A minibinder against a bacterial MOSC domain-containing protein

The target is a bacterial MOSC domain-containing protein.

Target sequence: MAAKHLTTAELESGLPEIRQSPNNDGELQLISRRPAIGERDLIETGELDTTQGLVGDDWSTRGQHQTPPRDPKPDAQLTLMNARAAQLVSGSKERWALAGDQLYVDFDIGRDNLPIGSRVQIGDAIVEVTAEPHPGCKKFVERFGMDAMTFVNSEEGKQMCLRGINTKIVQSGAIRVGDKINKA

Starting binder sequence: QKMTNEEEIELMKIAIEYLMEMEKEGATKEEIYKVIKKIKEAIPDYPDLYQLLYHIFIEDDDDDDDN

Predicted starting complex, target first:
């Protein structure tokens, strides 16, 4: 079954639910790593490493085959997306990972709750919010529609970070679906 | 005077659609960048639009599966 792409009005009707995301004591709800272009590997337990990023994800190696080859961006090491926003744009949990983020969190990741430089503990690991922009790509439009793309990049969508945020790992550690997320 | 949220959403939609169509028809990154610069000059009151379009169409790699 093809997922329906929501209109702007339908997306806006979902904002109250997203605004109720926990501002602390949140929950890691999905871990998706990208072992290669176009591949998603949903895992129950992962390792966050200060050097490799999410172990098994291709962040550290993805740029090797580009022309010219590109080093990985340290400030784009690991992305988080609000789980309620992922549910809203995608329609079902099985489609969340199409957004391309590695961690889907029931946690308010907006600028008011998690300004740039904030740290959160997720399981045994600590990550830090970076300034690297995360507006999405053309594939986001294909997967979720144009109205979802403009919605997450609207003024309020950017303030709430509905597309997601970039982080870097500042303390390595194991993570598991269901782990608590707390400000560090 | 500041643009409304509705105006920004509409311009964002039009710009992204236009540039995606240019790519489908074979425009080079140089041709895309020229249009992005013209959009920046035409709509100085919405500087975030330039940054968004530059990220999507110039910085982003076609082989990349996410941002």

Every structure and binding outcome here comes from prediction, not measurement.

Let's talk about changing the binder's glutamate 17 to aspartate, histidine 55 to glutamate, isoleucine 56 to glutamate and aspartate 61 to isoleucine. On the target, Glu17 grazes Met146, His55 rests on Pro135, Ile56 lies against Lys138 and Met149, and Asp61 hydrogen-bonds to Gln66. The combination hurts predicted binding, so the starting design remains the running best. The pose shifts, positions 55 and 61 disengage, and Glu56 trades target Met149 for a salt bridge with Lys139. Charge may suit this greasy patch poorly, though no single substitution can be blamed.

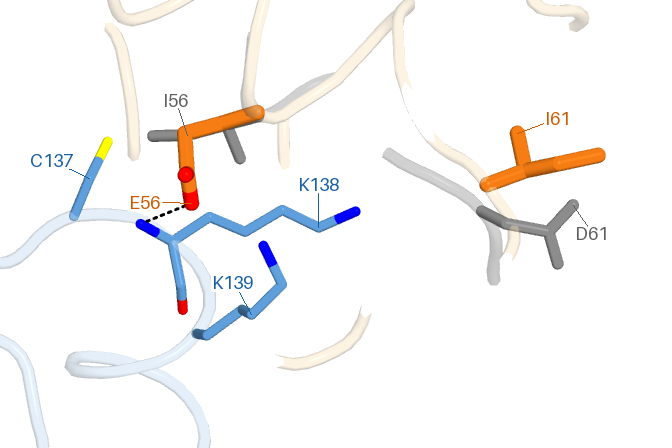
Isoleucine 56 to glutamate and aspartate 61 to isoleucine near target Cys137, Lys138 and Lys139, with the old binder laid onto the new pose, old side chains gray, new ones orange and target residues blue. These views use one predicted model apiece and draw its polar contacts as dashes; the discussion ignores those that don't recur across predictions.

Next is glutamate 21 to aspartate, at a site in the binder's first helix with no lasting target contact. Predicted affinity turns out essentially unchanged, and the substitution is dropped. Asp21 stays clear of the target too, which probably explains the indifference.

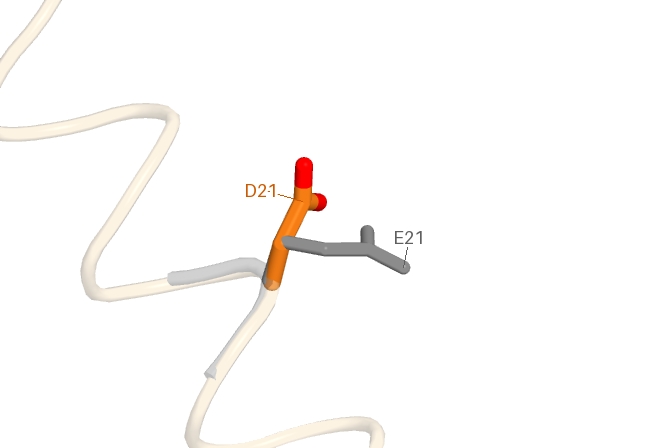
Glutamate 21 to aspartate, with no target residue near enough to draw.

Another variant changes the binder's lysine 13 to arginine, aspartate 60 to threonine, aspartate 61 to phenylalanine and aspartate 62 to asparagine. Lys13 lies against target Met146, while in the tail Asp60 brushes Cys137 and Lys138, Asp61 bonds to Gln66, and Asp62 pairs with Lys138. Modeling suggests that the binder retains its affinity, and the running best stands. Arg13 adds a salt bridge to target Asp147, but the three tail positions let go, so gains and losses may cancel.

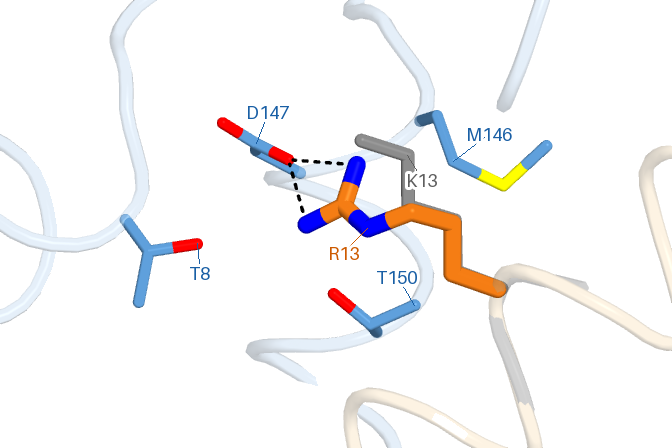
Lysine 13 to arginine, with target Met146, Asp147 and Thr150.

Histidine 55 to tyrosine alters the ring that the binder's third helix lays on target Pro135. This variant is predicted to bind about as well and is not kept. Tyr55 still covers the proline, and also meets target Pro133 and hydrogen-bonds to its backbone. Either ring seems adequate here.

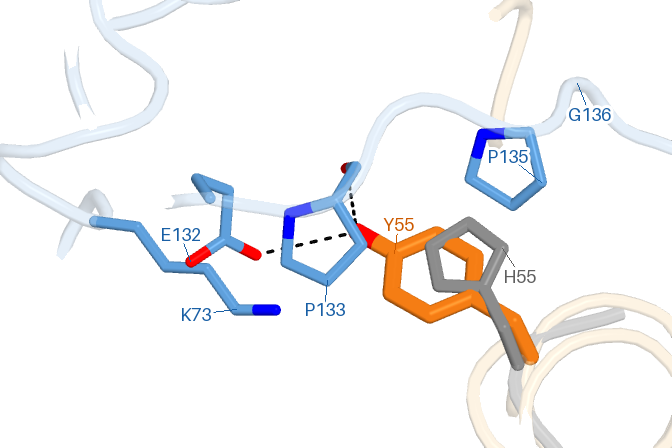
Histidine 55 to tyrosine, with target Pro133, Pro135 and Gly136.

Aspartate 61 to proline replaces the binder tail residue that hydrogen-bonds to target Gln66. Of the two designs, the better predicted binder is the variant, which becomes the running best. Pro61 merely grazes target Arg70, but the tail rearranges, bringing binder Asp63 onto target Cys137 while some salt bridges disappear. Proline restricts the backbone, so the benefit plausibly comes from shaping the tail.

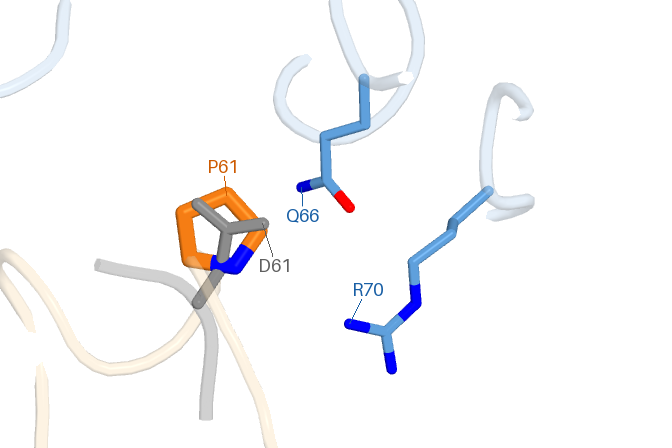
Aspartate 61 to proline, with target Gln66 and Arg70.

Consider glutamate 8 to lysine, in the binder's first helix, where Glu8 sits close to the like charge of target Glu155. It helps predicted binding and is carried forward. Lys8 forms a salt bridge with that glutamate, and turning repulsion into attraction is the likely reason.

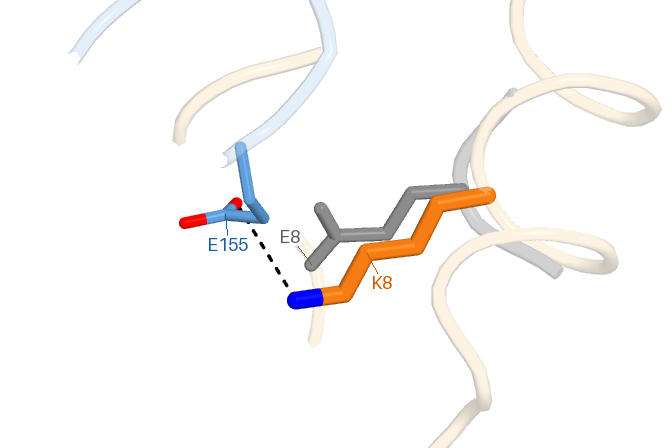
Glutamate 8 to lysine, with target Glu155.

Aspartate 65 to tryptophan changes a binder tail residue that now pairs with target Arg70 and bonds through its backbone to Arg34 and Arg62. Computed affinity comes out much the same, so the aspartate stays. Trp65 only skims the target, while binder Asp63 and Asp66 pick up contacts. The tail seems able to compensate by settling differently.

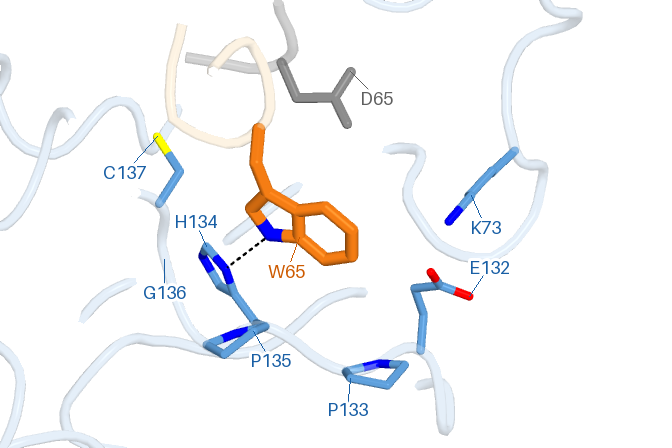
Aspartate 65 to tryptophan, with target Lys73, Glu132, Pro135 and Cys137.

Then come the binder's methionine 12 to phenylalanine, aspartate 64 to asparagine, aspartate 65 to glutamate and asparagine 67 to lysine, together. On the target, Met12 rests on Thr150 and Asn153, Asp64 meets Arg62 and Gln66, Asp65 engages Arg34, Arg62 and Arg70, and Asn67 lies against Gly100 and His134. Modeling suggests a large loss of affinity, and the set is discarded. The pose moves, Phe12 additionally reaches target Met149, the altered tail residues change partners, and binder Ile56 and Pro61 lose target Lys138. The bulky ring could be displacing the helix, but the tail substitutions could equally be responsible.

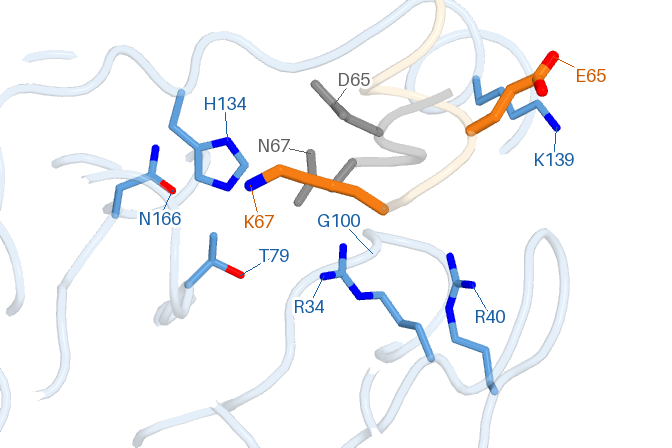
Asparagine 67 to lysine and aspartate 65 to glutamate, with target Arg34, Arg40, His134 and Lys139.

Isoleucine 56 to phenylalanine enlarges the third-helix residue that the binder sets against target Lys138 and Met149. The variant is predicted to bind worse and is set aside. Phe56 touches more, adding target Pro135, Gly136 and Cys137, yet binder Met20, Glu23 and Pro61 lose contacts with Lys138. A rigid ring may take up room at its neighbors' expense.

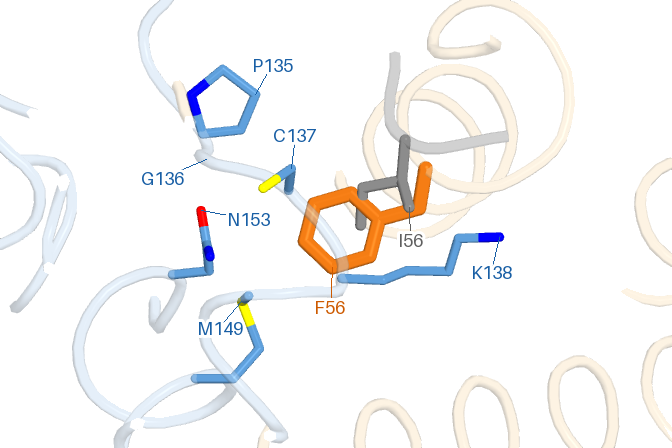
Isoleucine 56 to phenylalanine, with target Pro135, Cys137, Lys138 and Met149.

Histidine 55 to alanine removes the binder's ring from target Pro135. Between this variant and the running best, the prediction favors the running best. Ala55 hardly reaches the proline, and binder Pro61 and Asp63 lose contacts nearby. Since tyrosine is tolerated, the position probably needs enough surface to cover Pro135.

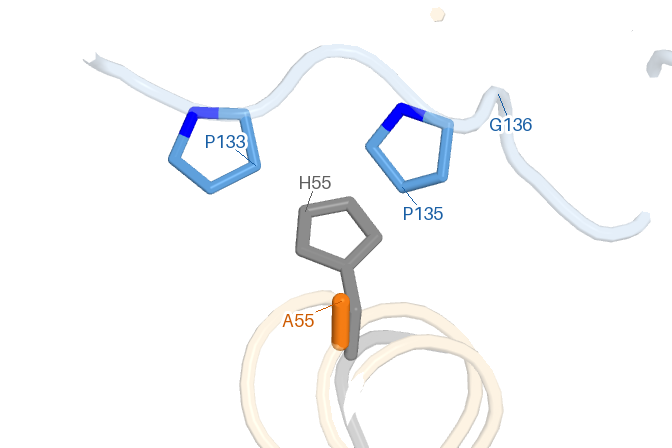
Histidine 55 to alanine, with target Pro133, Pro135 and Gly136.

Now take the binder's isoleucine 9 to phenylalanine, glutamate 17 to aspartate, leucine 52 to alanine and aspartate 63 to serine. On the target, Ile9 meets Ser154, Glu17 grazes Met146, Leu52 sits on Pro135 and Asn153, and Asp63 lies along Cys137 to Lys139, making hydrogen bonds. Together they badly hurt predicted binding and are rejected. No reliable pose emerges, so there are no new contacts to interpret. Losing the leucine's packing is one plausible cause, but it is not tested alone.

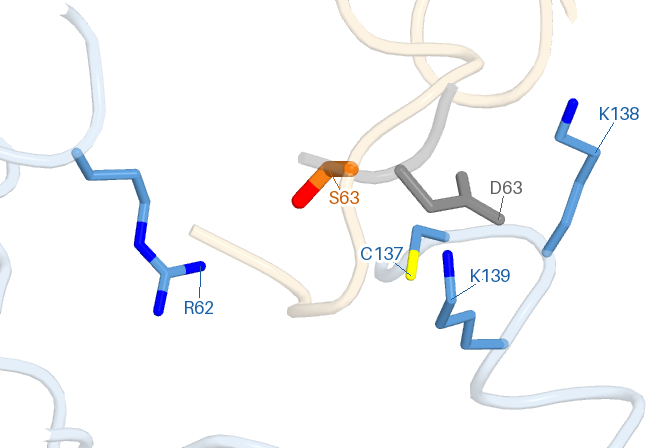
Aspartate 63 to serine, with target Arg62, Cys137, Lys138 and Lys139.

Glutamate 17 to glutamine neutralizes a binder residue at the fringe of target Met146. Predicted affinity turns out about the same, and Glu17 stays. Gln17 settles against the methionine and binder Lys13 gains a salt bridge to target Asp147, but these contacts apparently add little.

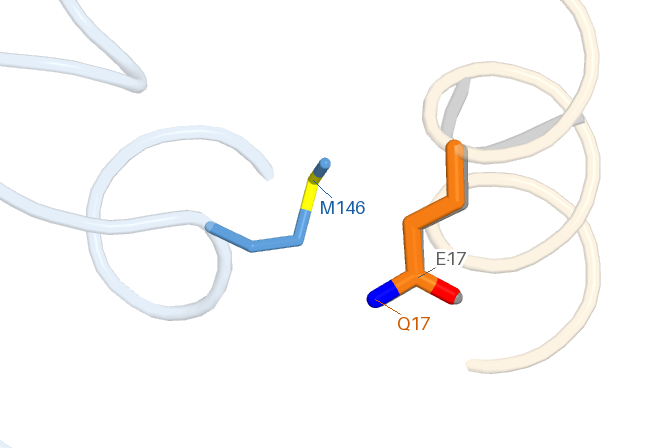
Glutamate 17 to glutamine, with target Met146.

The next variant changes the binder's isoleucine 56 to methionine, aspartate 60 to histidine, aspartate 62 to asparagine and aspartate 63 to glycine. Ile56 contacts target Lys138 and Met149, Asp60 and Asp62 now have no regular partner, and Asp63 runs along Cys137 to Lys139. Modeling suggests that the binder gains affinity, and all four enter the running best. Met56 keeps the isoleucine's partners and adds target Cys137, which His60 also meets. Asn62 and Gly63 touch only lightly, while binder Asp64 pairs with target Lys139. Flexible methionine may fit where phenylalanine does not, though the credit belongs to the group.

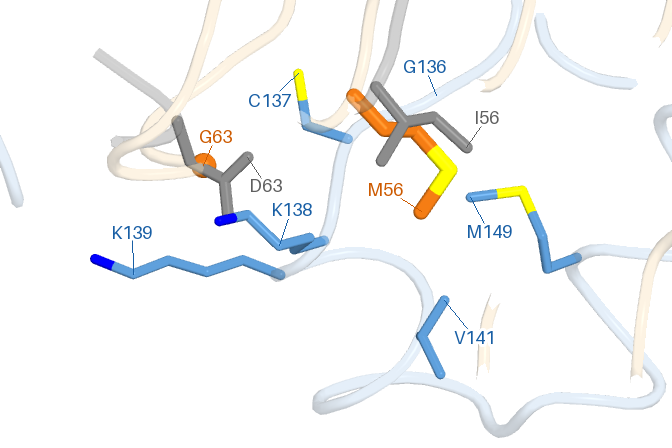
Isoleucine 56 to methionine and aspartate 63 to glycine, with target Cys137, Lys138, Lys139 and Met149.

Methionine 20 to leucine changes a first-helix binder residue that now just brushes target Lys138. The variant is expected to bind about as well and is not adopted. Leu20 sits more snugly against the lysine, evidently too small a change to matter alone.

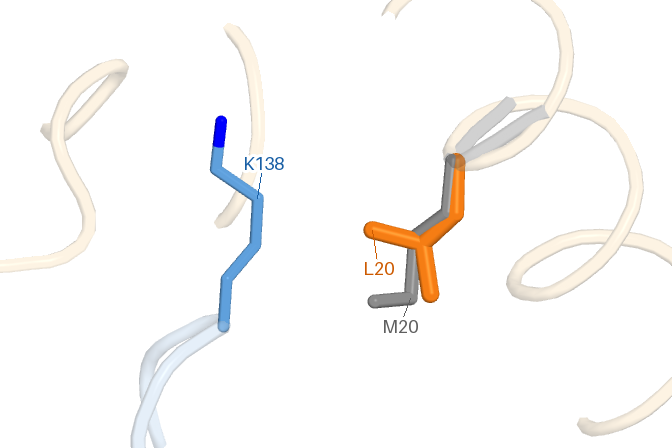
Methionine 20 to leucine, with target Lys138.

Isoleucine 9 to valine trims a binder side chain that now rests on target Thr150. Of the variant and the running best, neither is clearly the better predicted binder, so Ile9 remains. Val9 only grazes target Thr150 and Ser154, suggesting that the missing carbon contributes little.

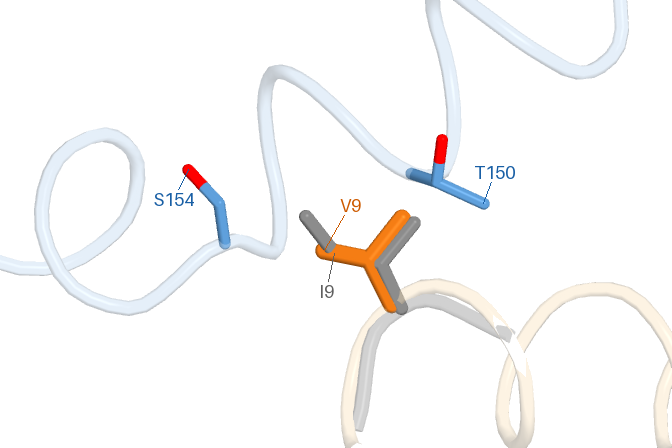
Isoleucine 9 to valine, with target Thr150 and Ser154.

Let's look at isoleucine 9 to valine and methionine 20 to leucine combined with aspartate 48 to histidine and asparagine 67 to arginine. Binder Ile9 and Met20 sit as before, Asp48 pairs with target Lys158, and Asn67 contacts target Arg34, Ala76, Thr79 and Gln102. The set helps predicted binding and becomes the running best. Val9 meets target Ser154 and Leu20 meets Lys138, while His48 hydrogen-bonds to Asn153 and leans on Lys158. Arg67 forms a salt bridge with target Asp58 and bonds through its backbone to Gly38, Arg40 and Arg143, despite the like charges of Arg34 and Arg62 nearby. Because the valine and leucine are each neutral alone, His48 or Arg67 probably drives the gain, though neither is isolated.

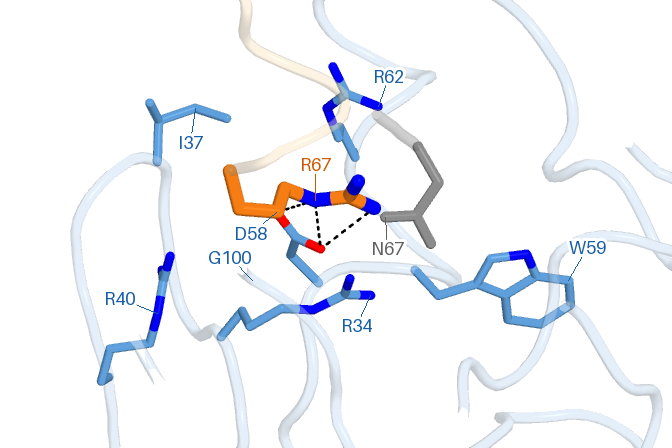
Asparagine 67 to arginine near target Arg34, Arg40, Asp58 and Arg62, with the old binder laid onto the new pose.

Glutamate 23 to glycine removes the binder side chain that forms a salt bridge with target Lys138. Computed affinity turns out unchanged, and the substitution is not kept. Gly23 loses touch with the target, so that bridge appears dispensable.

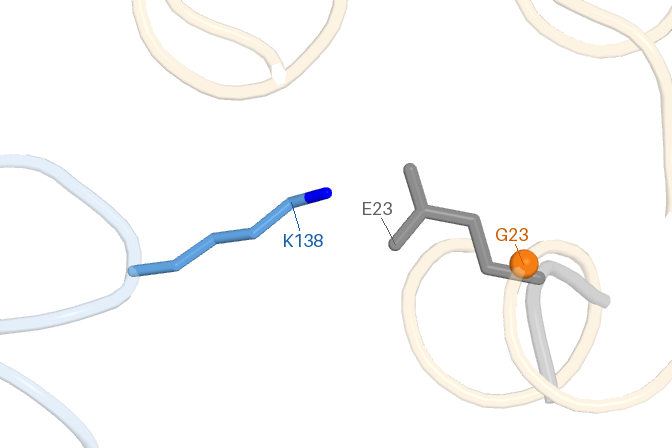
Glutamate 23 to glycine, with target Lys138.

The best design overall is therefore the variant that introduces His48 and Arg67. It is predicted to bind far better than the start, with a confidently modeled interface.

Final binder sequence: QKMTNEEKVELMKIAIEYLLEMEKEGATKEEIYKVIKKIKEAIPDYPHLYQLLYHMFIEHPNGDDDR

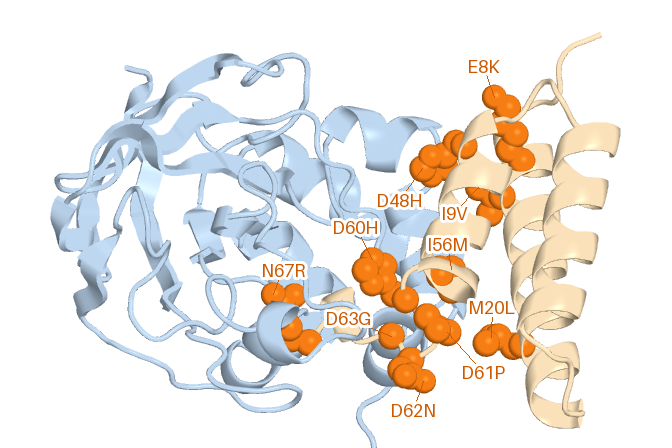
The final complex, with the target pale blue, the binder pale orange and side chains that differ from the start as orange spheres.

Against this target, the predictions favor two helices presenting largely nonpolar side chains. In the first, binder Met12, Lys13 and Ile16 cover target Met146, Thr150 and Asn153, position 9 accepts valine or isoleucine, and position 8 prefers lysine to an acid opposite target Glu155. In the third helix, Leu52 and a ring at 55 cover target Pro135, while methionine or isoleucine at 56 fits against Lys138 and Met149. His48, facing target Asn153, is supported only as part of a group.

For the binder's tail, the predictions favor proline at 61. The best design also sets Asp64 and Asp66 against target Lys139 and Arg163, and Arg67 against Asp58, but tail contacts shift between variants and deserve less trust. The substitutions to avoid are alanine at 55 and phenylalanine at 56. Acids at those two sites, phenylalanine at 9 or 12, and alanine at 52 are suspect, though seen only in combinations. Extra contacts alone do not reliably improve predicted binding, particularly when neighboring residues lose theirs.